Biochemist: The target is a ubiquitin-like domain-containing protein from a Thermoprotei archaeon: MGRKLCLEFRGSLTRHFGDVVCVDVEDCPTLRDVVVRLAFERRAPVNHEYILFSAGDEYVGPDTDVCSIGSSRIAVHYVHPGG

The starting design is a 94-residue minibinder: SEEKKKEVKEELQKLLIRAILKVEKKEEEGNLEEMIKIIKKFLDKFLEVVEKNGSKETYEKLKKKADKLKEKVKKMSPEDALNEAMELIVEFVQ

Here is the predicted structure of the unmutated complex.
Amino acid sequence: MGRKLCLEFRGSLTRHFGDVVCVDVEDCPTLRDVVVRLAFERRAPVNHEYILFSAGDEYVGPDTDVCSIGSSRIAVHYVHPGG
Amino acid sequence: SEEKKKEVKEELQKLLIRAILKVEKKEEEGNLEEMIKIIKKFLDKFLEVVEKNGSKETYEKLKKKADKLKEKVKKMSPEDALNEAMELIVEFVQ
């Protein structure tokens, strides 16, 4: 049984993903890998260099594997000029 | 070194995320003055990192851009100002 991860999308990302997407993850992918896969499935043209992650009040790096995160809910920020 | 570049990038991203989250809290309170102060403080911290880790030429270039942003932040939405701050990070770490 895989780990459940919920991504709370902020800003213009909600246009592509909605407010929250929860996924089951089997093999402990990185946060970046999860978002890359979702973007491909949704045909969302996002620039991944402008995506930042947080859990509560803390930065979470994009190469963090989802199995090492204590929170099941991660905020995904898109900090790109022009949206 | 590649490890040093990654550490600097992560330090800057961490500083920006902290600014973003603080601005969000002050936005809930309607406190525009504090939101502006948070953004200006981030830009000061950004320039400290650039001075420590970049060339003198790179620092002088980015300081001009950051100082211009600090002057115009009062006339921008906080979201737009934070987006421009991210562009400075991307310019430095690329």
């Amino acid at each position: 049984m895989g780990r459940k991860l919920c991504l709370e999308f902020r800003g213009s990302l909600t246009r592509h993903f909605g407010d929250v997407v929860c996924v089951d993850v089997e093999d402990c992918p990185t946060l970046r890998d999860v978002v890359v896969r979702l973007a491909f499935e949704r045909r969302a043209p996002v620039n991944h260099e402008y995506i930042l992650f947080s859990a509560g009040d803390e930065y979470v790096g994009p190469d963090t594997d989802v199995c090492s995160i204590g929170s099941s809910r991660i905020a995904v920020h898109y900090v790109h000029p022009g949206g | 070194s590649e490890e040093k570049k990654k550490e600097v990038k992560e330090e800057l991203q961490k500083l920006l995320i902290r600014a973003i989250l603080k601005v969000e809290k002050k936005e809930e309170e309607g406190n525009l003055e504090e939101m502006i102060k948070i953004i200006k403080k981030f830009l000061d911290k950004f320039l400290e990192v650039v001075e420590k880790n970049g060339s003198k030429e790179t620092y002088e270039k980015l300081k001009k851009k950051a100082d211009k942003l600090k002057e115009k932040v009062k006339k921008m939405s906080p979201e737009d100002a934070l987006n421009e701050a991210m562009e400075l990070i991307v310019e430095f770490v690329q």

Where do they meet?

Structural biologist: Binder helices 1 and 4 cover the target's strand residues L52 and H77 and loop residues Y50, Y59, V79 and P81, with salt bridges to its R10, D57 and D63. All structures and binding outcomes here are computed predictions, not measurements.

Biochemist: The first mutant changes the binder's K to R at positions 14 and 68. What happens?

Structural biologist: It gives a predicted gain and becomes the parent sequence, on which further substitutions build. On helix 1, residue 14 lies against target Y59 either way, while residue 68 on helix 3 has no lasting target contact. The contacts don't explain the gain.

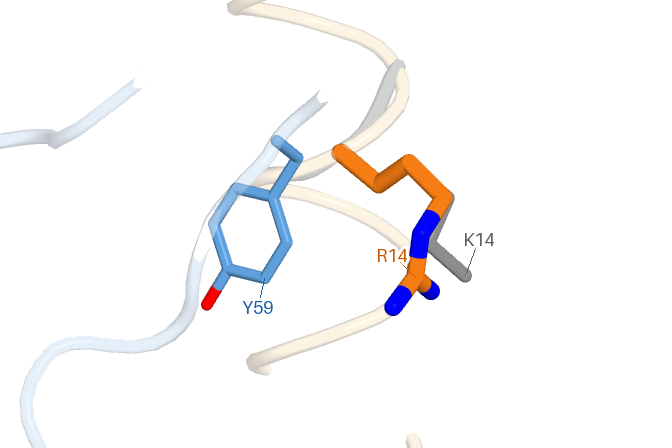
K to R at binder position 14 beside target Y59, with the old side chain gray, the new one orange and the target blue. Throughout, dashed lines are the polar contacts of just the one model drawn; the discussion ignores those that don't recur across predictions.

Biochemist: What about L to H at 21, L to P at 82 and N to F at 83?

Structural biologist: A large predicted loss, with no reliable placement of the binder. In the parent sequence, L21 meets target D57, L82 grazes target V79, and N83 rests against target V79, H80 and P81. Proline may disrupt helix 4, but its effect isn't isolated.

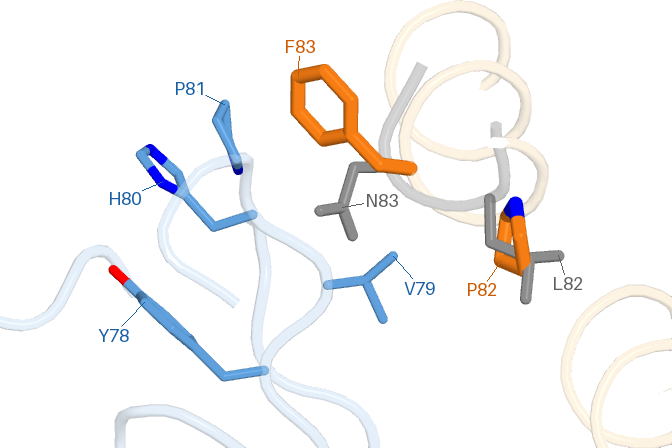
N to F at 83 and L to P at 82, with target Y78, V79, H80 and P81.

Biochemist: And N to M at 83 alone?

Structural biologist: That is a predicted loss. Methionine keeps asparagine's neighbours but drops its hydrogen bond to the target's H80 backbone, and binder I20 loses target V79. The longer side chain may fit this loop poorly.

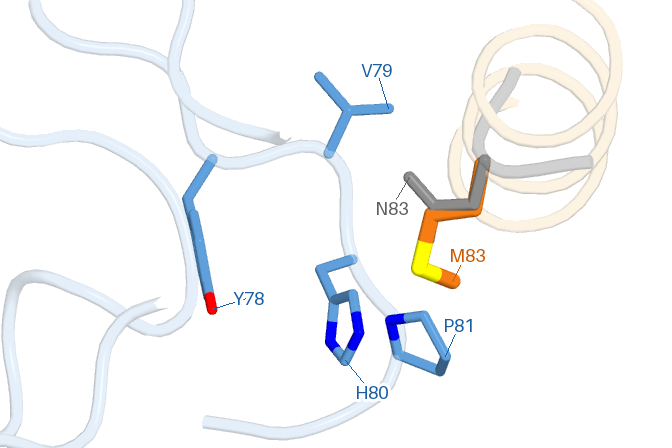
N to M at 83, with target Y78, V79, H80 and P81.

Biochemist: Suppose R returns to K at 14, with E to K at 87?

Structural biologist: The predicted loss is large. Residue 14 still meets target Y59, but K87 on helix 4 loses glutamate's hydrogen bond and packing with target Y50, keeping only target P81. Binder I20 and M86 also lose hydrophobic contacts. The charge reversal is the likelier cause, though the reversion may contribute.

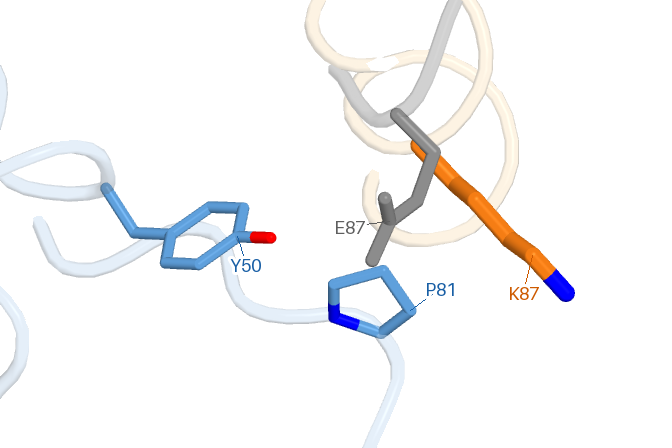
E to K at 87, with target Y50 and P81.

Biochemist: How do I to S at 17 and N to G at 83 fare?

Structural biologist: They bring a large predicted loss. I17 spans target L52, S54, Y59 and H77, of which serine retains only Y59, and G83 hardly reaches its target loop. Less buried hydrophobic surface and a more flexible helix could both matter.

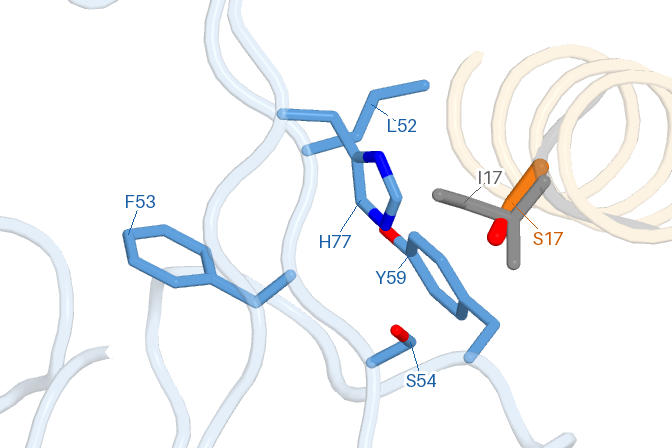
I to S at 17, with target L52, S54, Y59 and H77.

Biochemist: Q to F at 13, with M to V at 86?

Structural biologist: This pair shows a predicted loss. Phenylalanine still covers target L52 and Y59 but cannot make glutamine's hydrogen bond to that tyrosine. The shorter V86 keeps target V79 while losing target Y50 and L52. New contacts between binder E10 and target Y59 apparently don't compensate.

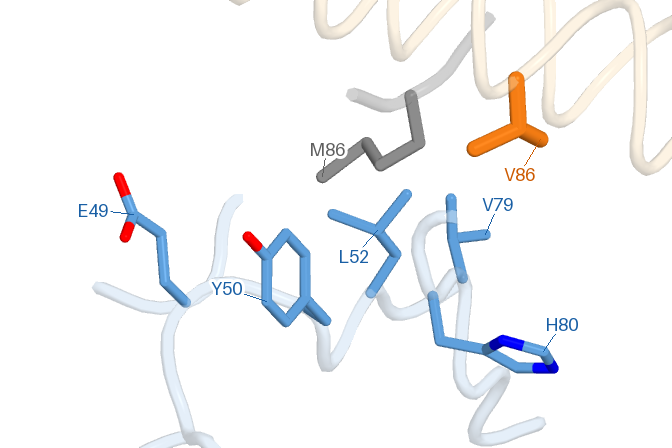
M to V at 86, with target Y50, L52 and V79.

Biochemist: What of Q to M at 13 and I to V at 20?

Structural biologist: Again, a predicted loss. M13 preserves the packing but not the hydrogen bond to target Y59, and V20 only skims target V79, where isoleucine sits snugly. Either could be responsible.

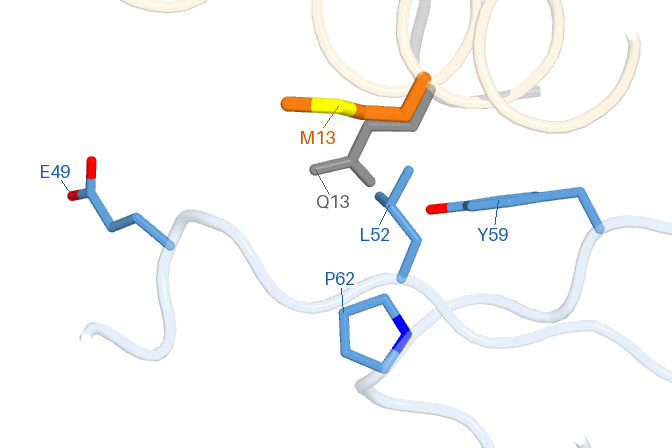
Q to M at 13, with target L52 and Y59.

Biochemist: And E to W at 87?

Structural biologist: A large predicted loss follows, and the binder has no dependable docked position. Glutamate hydrogen-bonds to target Y50 and lies against target P81; a bulky indole probably cannot reproduce that arrangement.

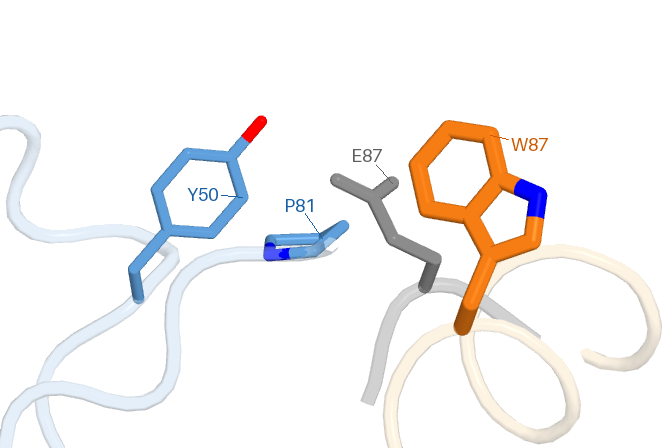
E to W at 87, with target Y50 and P81.

Biochemist: What does V to A at 90 do?

Structural biologist: It causes a large predicted loss. Valine leans on target Y50, whereas alanine makes no stable contact. Binder K6, I20 and N83 lose contacts too, suggesting that this hydrophobic support on helix 4 helps seat the whole binder.

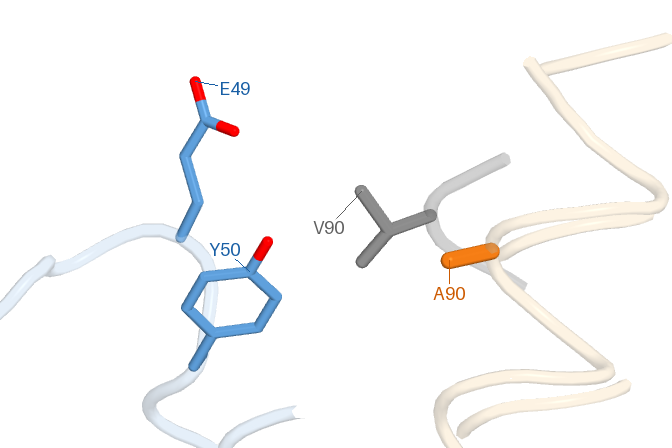
V to A at 90, with target E49 and Y50.

Biochemist: Take K to Y at 6, L to N at 21 and V to S at 90.

Structural biologist: Together they give a large predicted loss. Y6 trades a salt bridge with target D63 for a hydrogen bond, N21 adds a hydrogen bond to the target's D57 backbone, and S90 scarcely reaches target Y50. Given the alanine mutant, losing valine is a plausible cause.

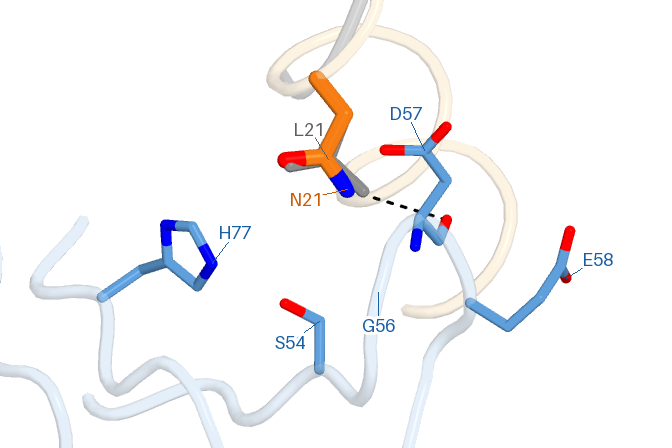
L to N at 21, with target G56, D57 and E58.

Biochemist: K to A at 6, E to K at 10 and I to R at 17?

Structural biologist: The mutant suffers a large predicted loss and cannot be placed with confidence. Binder E10 only brushes target Y59 beforehand, but alanine removes the charge that pairs with target D63, and arginine puts a charge where isoleucine covers target L52. I suspect the arginine most.

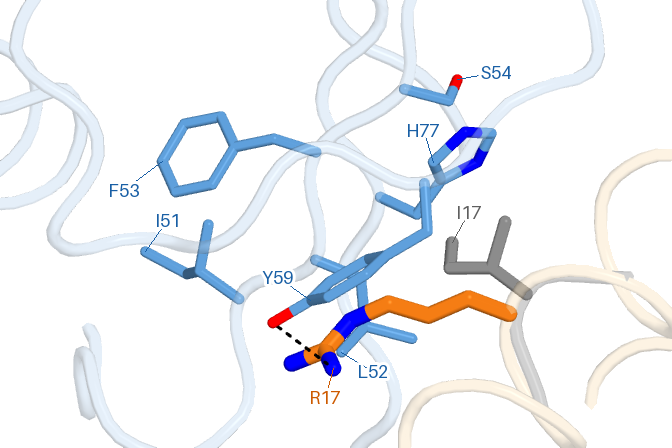
I to R at 17, with target L52, S54, Y59 and H77.

Biochemist: How about R to Q at 14, E to D at 24 and L to R at 82?

Structural biologist: Here too the predicted loss is large. Q14 stays against target Y59 and residue 82 remains marginal, but D24 loses the salt bridge to target R10, perhaps because aspartate is too short. Binder Q13, L16 and E87 also lose interactions, and no single substitution can be blamed.

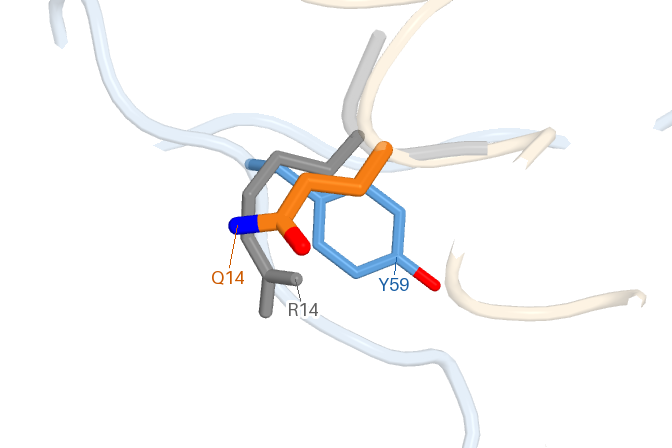
R to Q at 14, with target Y59.

Biochemist: And I to V at 17, E to G at 34 and N to A at 83?

Structural biologist: That yields a predicted gain, and all three enter the parent sequence. V17 keeps target L52 and Y59 while releasing target S54 and H77. A83 touches target H80 and P81 without the backbone hydrogen bond, so that bond appears dispensable. Residue 34 on helix 2 stays off the interface. These contacts leave the gain unexplained.

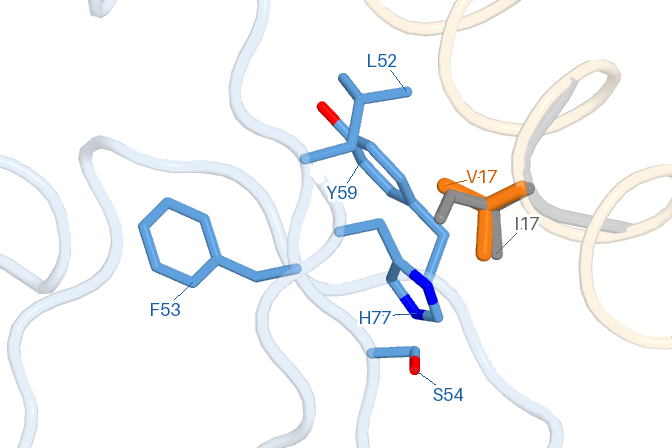
I to V at 17, with target L52, S54, Y59 and H77.

Biochemist: Then Q to R at 13, M to A at 86 and E to Q at 87?

Structural biologist: Predicted binding is about unchanged, so the parent sequence stays. R13 adds hydrogen bonds to the target's E49 and I51 backbone, while A86 loses target L52 and Q87 loses target Y50. The effects may cancel.

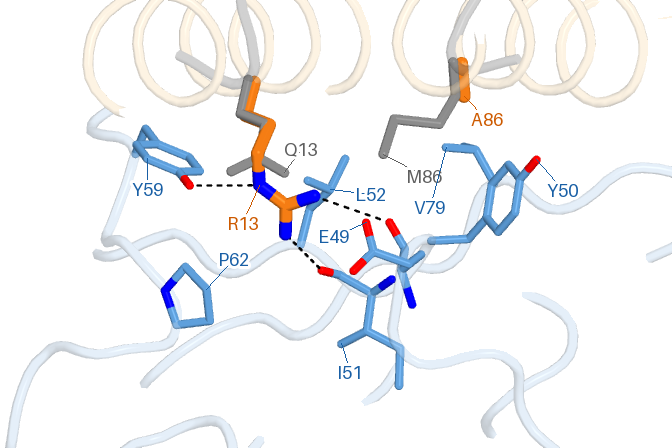
Q to R at 13 and M to A at 86, with target E49, Y50, I51, L52, Y59 and V79.

Biochemist: What about Q to R at 13 by itself?

Structural biologist: It produces a predicted gain and is kept. Arginine retains glutamine's contacts with target L52 and Y59, including the hydrogen bond, and its long, donor-rich side chain reaches the target's E49 and I51 backbone. Binder E10 also engages target Y59. This implies that the substitutions at 86 and 87 together offset the benefit in the previous mutant.

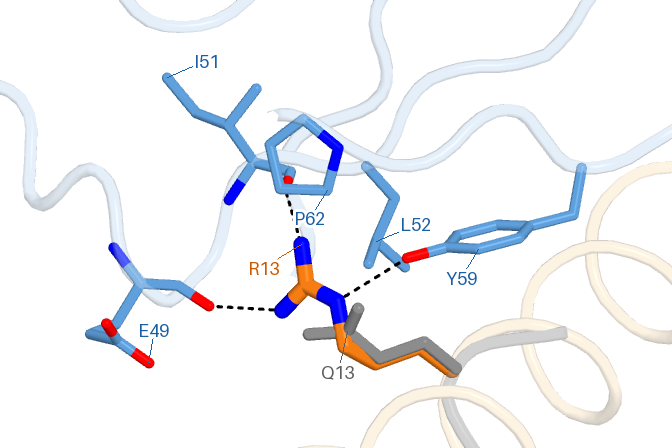
Q to R at 13, with target E49, I51, L52 and Y59.

Biochemist: And I to T at 38?

Structural biologist: The prediction is essentially level, and isoleucine stays. Neither side chain at this helix 2 position makes a persistent target contact.

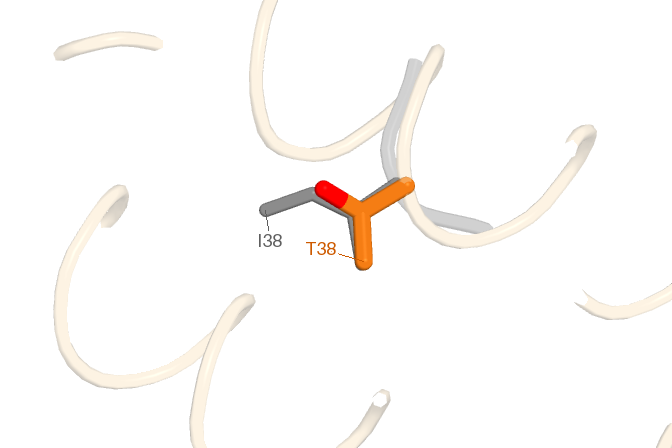
I to T at 38, with no target residue near enough to draw.

Biochemist: Which design is best overall?

Structural biologist: The one carrying R13, R14, V17, G34, R68 and A83, a large predicted gain over the start with a confidently modelled interface: SEEKKKEVKEELRRLLVRAILKVEKKEEEGNLEGMIKIIKKFLDKFLEVVEKNGSKETYEKLKKKADRLKEKVKKMSPEDALAEAMELIVEFVQ

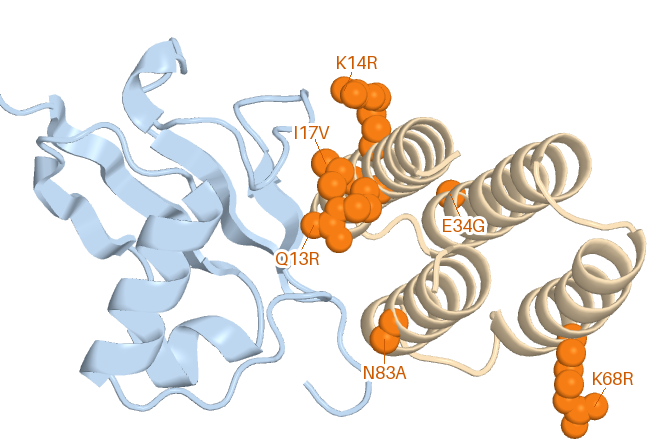
The final complex, with the target pale blue, the binder pale orange and side chains that differ from the start as orange spheres.

Biochemist: So what does this target want from a binder?

Structural biologist: On helix 1, the predictions favor arginine at 13, bonding to the target's backbone and Y59, and aliphatic side chains at 16, 17 and 20 over target L52 and V79. The best design also keeps R14 against target Y59, and E24 and K25 paired with target R10 and D57.

On helix 4, they favor glutamate at 87 and valine at 90 against target Y50, probably with methionine at 86 and a compact residue such as alanine at 83.

They disfavor shrinking 90 and adding bulk at 83 or 87. Less certainly, since the evidence comes from combined substitutions, they also disfavor polar or charged residues at 17, nonpolar ones at 13, lysine at 87, and proline or glycine within helix 4.